Researcher: How does a nanobody hold on to a surface that mixes nonpolar side chains, polar groups and exposed backbone? That is the problem at this site on the ferredoxin subunit of the naphthalene 1,2-dioxygenase system.

The target is: MDWIKVASAQELSNDEAKTVNVAGRGIALYRIDDEFFATDGMCTHATALLSEGYVEDGCVECPLHQGRFDIRTGKAMCAPVTVDLRIHPVKREGDDIYVLSPASE

The starting nanobody is: EVQLVESGGGLVQAGGSLRLSCAASGFTVSDYTVGWYRQAPGKQRVVVASIDPEGGTAYANSVKGRFTISRDNAKNTVYLQMNSLKPEDTAVYYCARLEPEGGFIDYSWGQGTQVTVSS

Predicted complex (target, then binder):
């Protein structure tokens, strides 16, 4: 498992998200109160990118179905979503944002 | 060659209706998730509706109850029925074939059709 540089901190404002490439996988990277978090990039209910949804109050809302997930834990918070997102470790070194490559499963 | 050609856009009064068509070639529309997206001037392109191979549909909250996505497999065409139109619906509408791949979506886009809703 390796730390992969995926972004610079200035690429994201608070309450924004973007899809980043982590060893060929699309991961959603979020900035909340100057901290960075990462989850699986795709909504568990529909073919939609979470980076295209809405970030508010520490949650992301899918742009389709309006399901919400807690960004810090990945937990599905309301219908129609019932399946949690996988979360991924993030670290910041200066301006560089890293995500830990997912373990082979 | 994959192609998607949108039609049916135009100028309509608020409260009116339009039906958009997305004629596809080079692939079978029922084999892929096909979506409608829209882009207002100076804004990002955002998802409006999708239909998956099984016929399952999903809608953005801003259009739910007013817009209906549907598919005619014999014509290889996807539709967006837009009712109760609002000025906020003014945008270029695009259809796309979606290929999800490892947390990314690979899109094949049409050229877009302009929808303008006057108050």
């Amino acid at each position: 498992m390796d730390w992969i540089k995926v972004a610079s901190a200035q690429e994201l404002s608070n309450d924004e998200a973007k899809t980043v490439n982590v060893a060929g996988r699309g991961i959603a990277l979020y900035r909340i109160d100057d901290e960075f978090f990462a989850t699986d990039g795709m909504c568990t209910h529909a073919t939609a990118l979470l980076s295209e949804g809405y970030v508010e109050d520490g949650c992301v809302e899918c742009p389709l179905h309006q399901g919400r997930f807690d960004i810090r834990t990945g937990k599905a918070m309301c219908a129609p979503v019932t399946v949690d997102l996988r979360i991924h470790p993030v670290k910041r070194e200066g301006d560089d944002i890293y995500v830990l490559s997912p373990a082979s499963e | 060659e994959v192609q998607l050609v949108e039609s049916g856009g135009g100028l309509v009064q608020a409260g009116g209706s339009l039906r958009l068509s997305c004629a596809a070639s080079g692939f079978t529309v029922s084999d892929y998730t096909v979506g409608w997206y829209r882009q207002a001037p100076g804004k990002q392109r955002v998802v409006v509706a999708s239909i998956d191979p099984e016929g399952g549909t999903a809608y953005a909250n801003s259009v739910k109850g007013r817009f209906t996505i549907s598919r005619d497999n014999a014509k290889n065409t996807v539709y967006l029925q837009m009712n109760s139109l609002k000025p906020e619906d003014t945008a270029v509408y695009y259809c796309a074939r979606l290929e999800p791949e490892g947390g990314f979506i690979d899109y094949s886009w049409g050229q877009g059709t302009q929808v303008t809703v006057s108050s």

Modeller: Every structure and binding outcome here is computed rather than measured. Numbering runs sequentially along each chain and follows no antibody scheme.

In the binder's CDR3, L98 and P100 rest against target T47, and G102 forms a backbone-to-backbone hydrogen bond with target G26. Binder F104 lies across target T19, N21, R25 and G26, while binder I105 meets target M42, T47, A48 and L49. CDR2 and nearby framework residues cover the target loop from P63 to Q66.

Researcher: With that design as the current lead, what happens with A58Y in CDR2 plus G103A in CDR3?

Modeller: The pair ranks far lower. Binder A58 sits against target L64 and H65, and binder G103 grazes target T19, G26, G41, M42 and L49. The variant cannot be placed reliably, so its contacts are unknown. Both mutations add bulk and might crowd the interface, but this step cannot separate them.

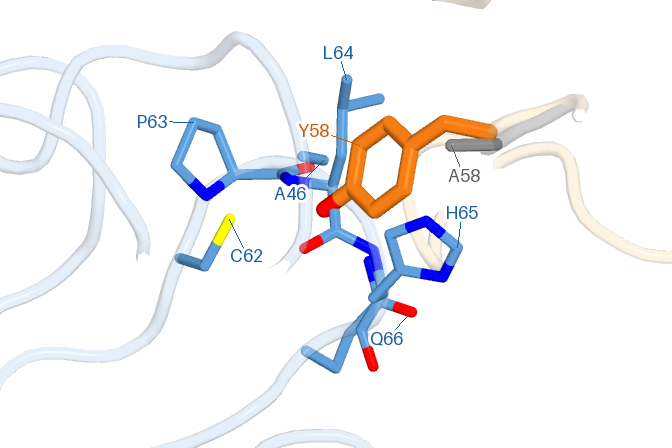
A58Y overlaid on the earlier pose near target L64 and H65, with the old side chain gray, the new one orange and target residues blue. Only one of the repeated predictions is pictured each time, with dashes for its possible hydrogen bonds; the text goes by what most predictions agree on, which may be fewer bonds.

Researcher: What about G102R with G103T, both in CDR3?

Modeller: That variant is predicted to bind far worse. In the current lead, these glycines supply the backbone bond to target G26 and the light contacts beside it. Without them, no trustworthy pose emerges. The loop may need glycine's small size or backbone freedom at one or both positions.

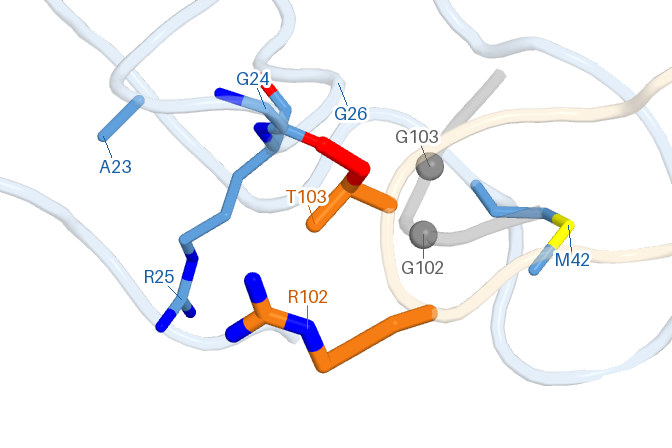
G102R and G103T beside target G24, R25, G26 and M42.

Researcher: How does I105L in CDR3 fare?

Modeller: It scores about level with the current lead and is not kept. Leucine retains isoleucine's contacts with target M42 and L49 but gives up T47 and A48, while binder T33 settles against target T47. These shifts may offset each other.

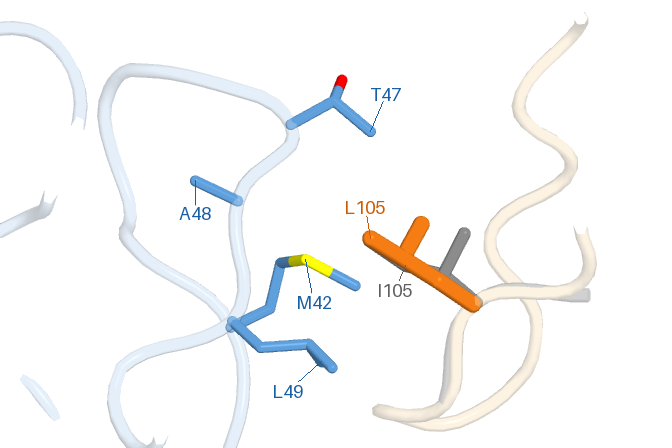
I105L among target M42, T47, A48 and L49.

Researcher: And T33Q in CDR1?

Modeller: It ranks lower, so threonine stays. Threonine only brushes target T47, whereas glutamine presses against it and hydrogen bonds to it, including to its backbone. The added contacts do not explain the result. Perhaps they fail to repay the cost of ordering a flexible polar side chain and stripping away its water.

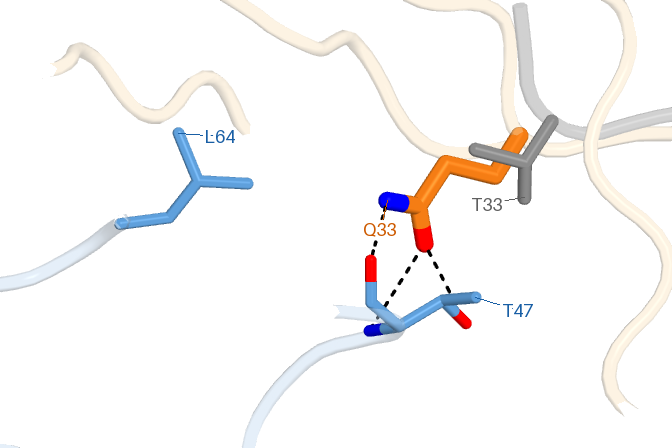
T33Q near target T47 and L64.

Researcher: What does Y107K do in CDR3?

Modeller: It is expected to enhance affinity, and the variant becomes the current lead. Tyrosine makes only glancing contact with target L49 and E52. Lysine forms a salt bridge with E52, so the gain plausibly comes from giving that carboxylate a positive partner.

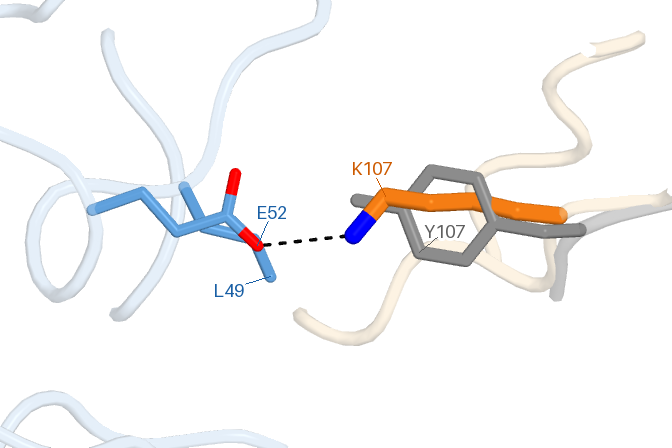
Y107K beside target L49 and E52.

Researcher: With K107 in place, what follows from E54D in CDR2?

Modeller: The ranking hardly moves, and E54 stays. Neither acid has a lasting contact with the target, which fits the indifference to a shorter side chain of the same charge.

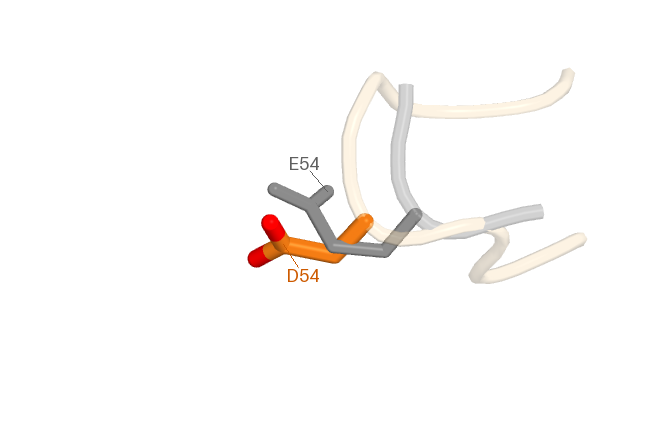
E54D, with no target residue close enough to draw.

Researcher: What is the effect of L98Q in CDR3?

Modeller: It scores far below the current lead. Leucine rests against target T47, while glutamine scarcely reaches it. Threonine has a methyl group as well as a hydroxyl, and a nonpolar neighbor probably suits it better here than an amide does.

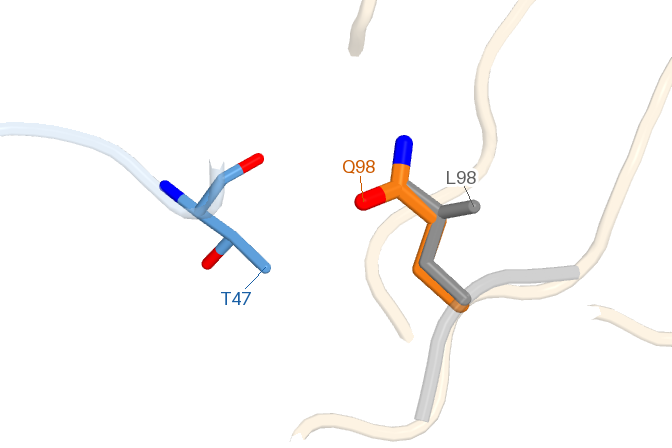
L98Q next to target T47.

Researcher: And E101R, a charge reversal in CDR3?

Modeller: Predicted binding is about the same, so the current lead stands. Neither glutamate nor arginine engages the target steadily, which suggests that the charge here has no direct partner.

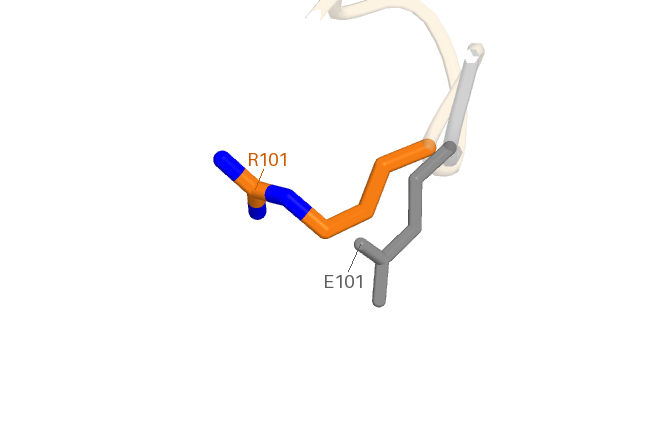
E101R, with no target residue within drawing range.

Researcher: What happens with G103H in the same loop?

Modeller: It is expected to reduce affinity sharply. Glycine skims the target around G26 and M42, and the histidine variant has no dependable pose. A ring may simply not fit where the loop passes so near the surface.

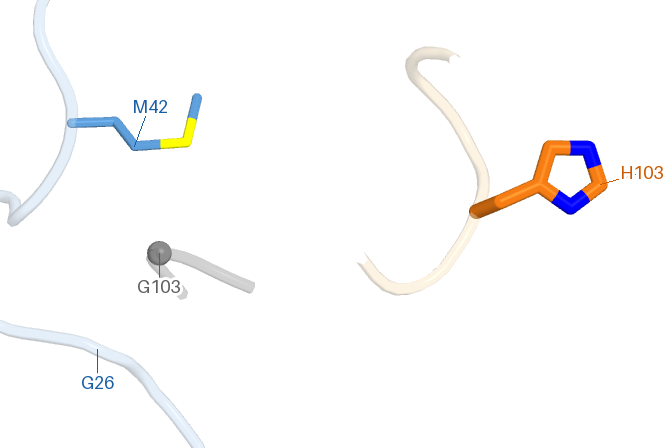
G103H overlaid on the earlier pose, beside target G26 and M42.

Researcher: How does I105Y compare?

Modeller: By the score, it is far inferior. In the current lead, the isoleucine sits against target T47, A48 and L49. With tyrosine, the binder's placement is uncertain. This largely nonpolar patch may have room for a compact aliphatic side chain but not for a long ring tipped with a hydroxyl.

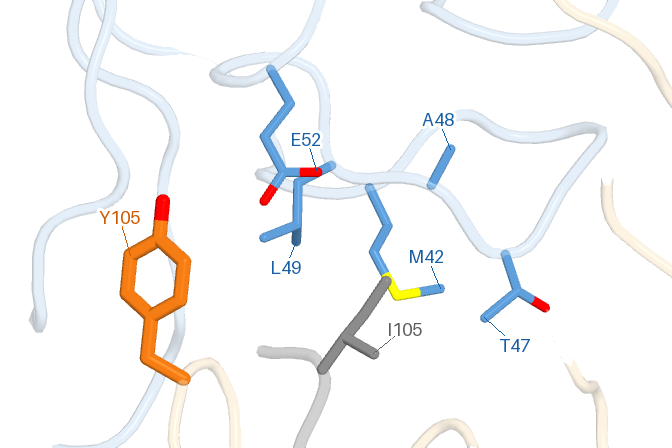
I105Y overlaid on the earlier pose, near target M42, T47, A48, L49 and E52.

Researcher: What about T33D in CDR1 together with K107E in CDR3?

Modeller: This step ranks far lower. In the current lead, binder T33 leans on target T47 and binder K107 pairs with target E52, but the variant yields no reliable complex. Glutamate at 107 would replace attraction with repulsion, and aspartate at 33 might be costly to bury. Either or both could be responsible.

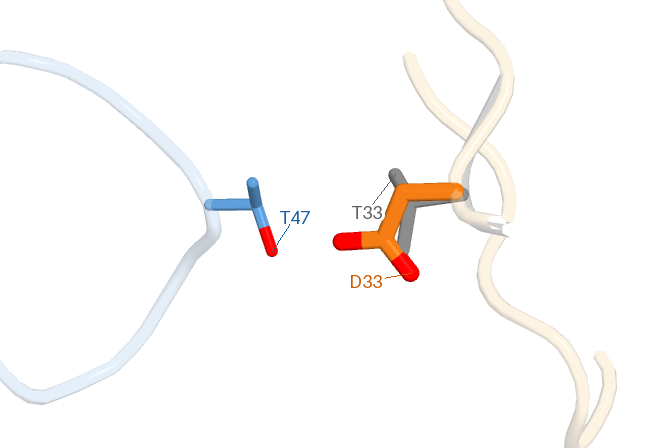
T33D overlaid on the earlier pose, next to target T47.

Researcher: And E101R combined with I105L in CDR3?

Modeller: Together they are predicted to bind better, and both join K107 in the current lead. Position 101 still has no steady target contact. Position 105 moves from target T47, A48 and L49 to M42 and L49, while binder P100 loses its contact with target M42.

These contacts do not clearly explain the gain. Each mutation alone is about neutral, though the I105L comparison comes from the design with Y107, so the credit belongs to the pair.

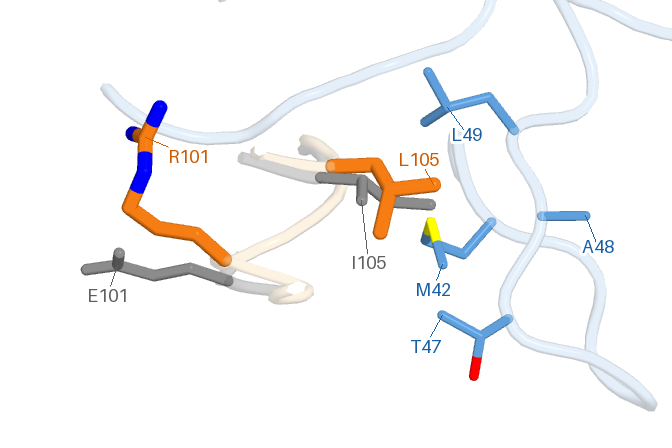
I105L and E101R, shown with target M42, T47, A48 and L49.

Researcher: What does E54D do in this background?

Modeller: It ranks about even with the current lead and is not adopted. As before, this CDR2 position makes no persistent target contact with either side chain.

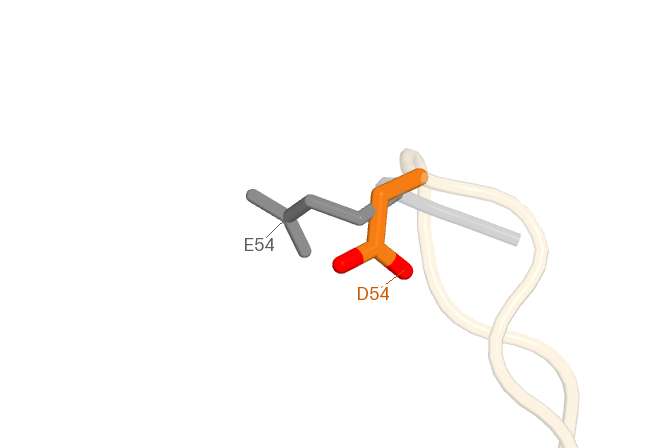
E54D, with no target residue near enough to show.

Researcher: How does G103N in CDR3 fare?

Modeller: It scores far below the current lead. Glycine's faint contacts with target T19, G26, G41, M42 and L49 give way to asparagine pressing on target G26 and D40. Firmer local contact need not help, since making room for a side chain may strain the loop.

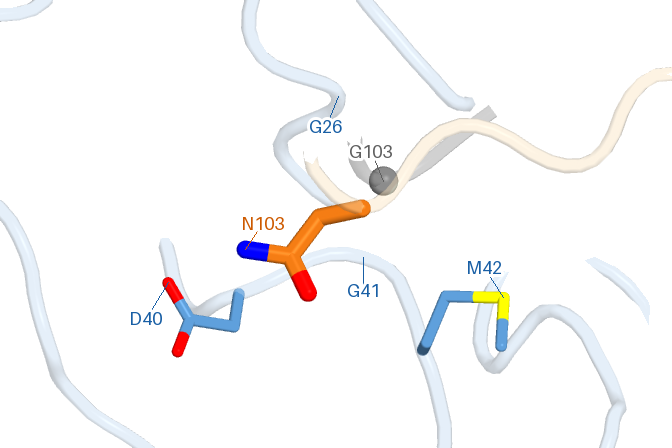
G103N among target G26, D40, G41 and M42.

Researcher: What about K107R, further along CDR3?

Modeller: Arginine is superior by the score and enters the current lead. Both side chains form a salt bridge with target E52, so the type of contact does not explain the difference. Arginine's longer reach and flat guanidinium group may offer the carboxylate better hydrogen-bond geometry.

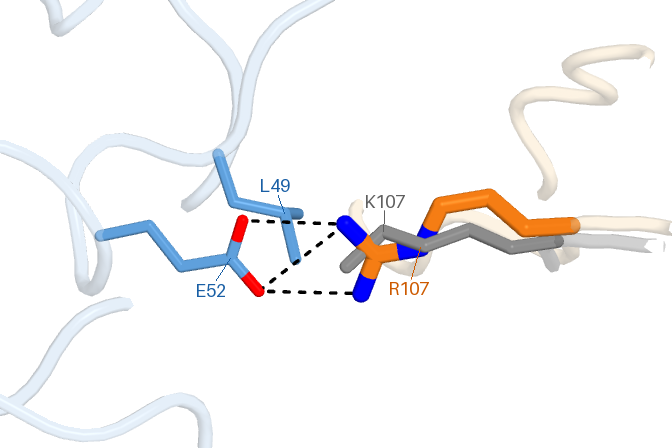
K107R beside target L49 and E52.

Researcher: And G103T on its own?

Modeller: It is predicted to bind far worse, so glycine stays. In place of glycine's light contacts around target G26 and M42, threonine just grazes target G24 and R25, and binder F104 loses its contact with target T19. The branched side chain seems to shift the loop and disturb its neighbor.

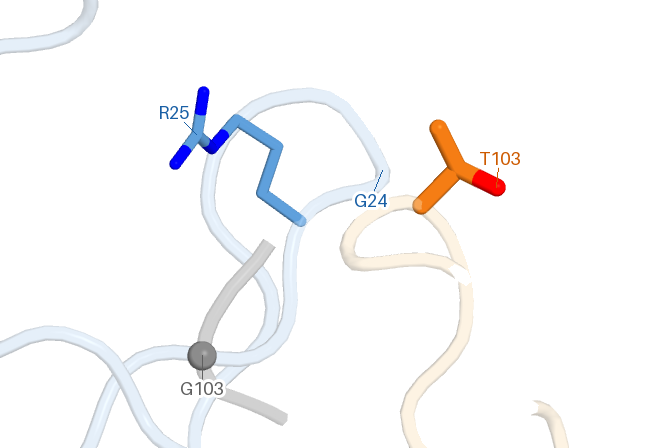
G103T near target G24 and R25, with the old binder overlaid on the new pose.

Researcher: What happens with F104D in CDR3?

Modeller: It ranks far lower. Phenylalanine spreads over target T19, N21, R25 and G26, whereas the aspartate variant has no credible placement. A small charged group probably cannot replace that broad ring, even with the positive target R25 nearby.

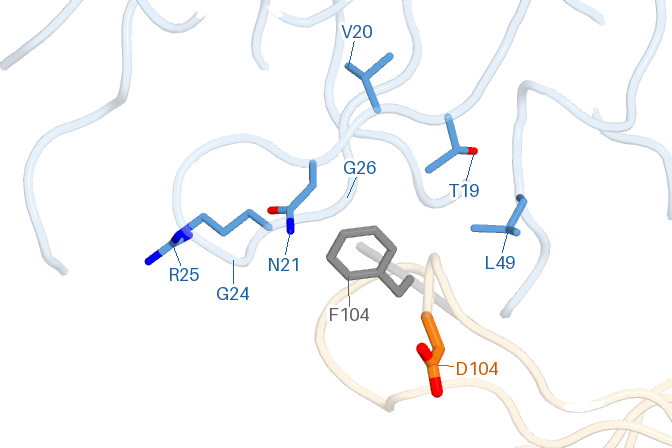
F104D near target T19, N21, R25 and G26.

Researcher: Which design ranks highest overall?

Modeller: The one carrying E101R, I105L and Y107R relative to the start. It scores far above the starting design, and its interface is predicted with confidence.

Its sequence is: EVQLVESGGGLVQAGGSLRLSCAASGFTVSDYTVGWYRQAPGKQRVVVASIDPEGGTAYANSVKGRFTISRDNAKNTVYLQMNSLKPEDTAVYYCARLEPRGGFLDRSWGQGTQVTVSS

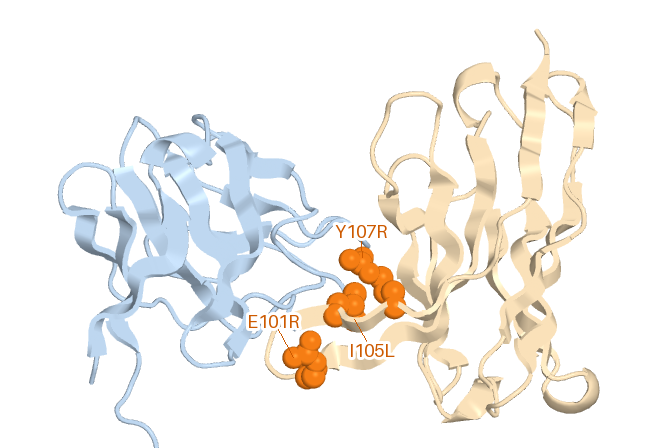
The whole final complex, with the target pale blue, the binder pale orange and the side chains that differ from the start as orange spheres.

Researcher: What does this target want from a binder?

Modeller: The predictions favor a CDR3 that lies close to the surface and combines nonpolar contact with a well-placed positive charge. That means leucine at 98 against target T47, phenylalanine at 104 over target T19, N21, R25 and G26, and a compact aliphatic residue at 105 by target L49, preferably leucine accompanied by binder R101. Position 107 does best with a cation facing target E52, arginine ahead of lysine. Glycine is favored at 103, next to the backbone bond between binder G102 and target G26.

The rest of the modelled interface has binder P100 against target T47, binder V47 and A58 against target L64, a backbone bond from binder Y59 to target H65, and hydrogen bonds from binder N61 and K64 to target Q66. No step isolates those positions, so their preferences remain open. Single mutations at binder 54 and 101, which lack steady target contacts, change little.

The predictions disfavor every side chain tried at 103, glutamine at 33 or 98, aspartate at 104 and tyrosine at 105. An acid at 107 also looks unfavorable, although that evidence comes from a paired mutation.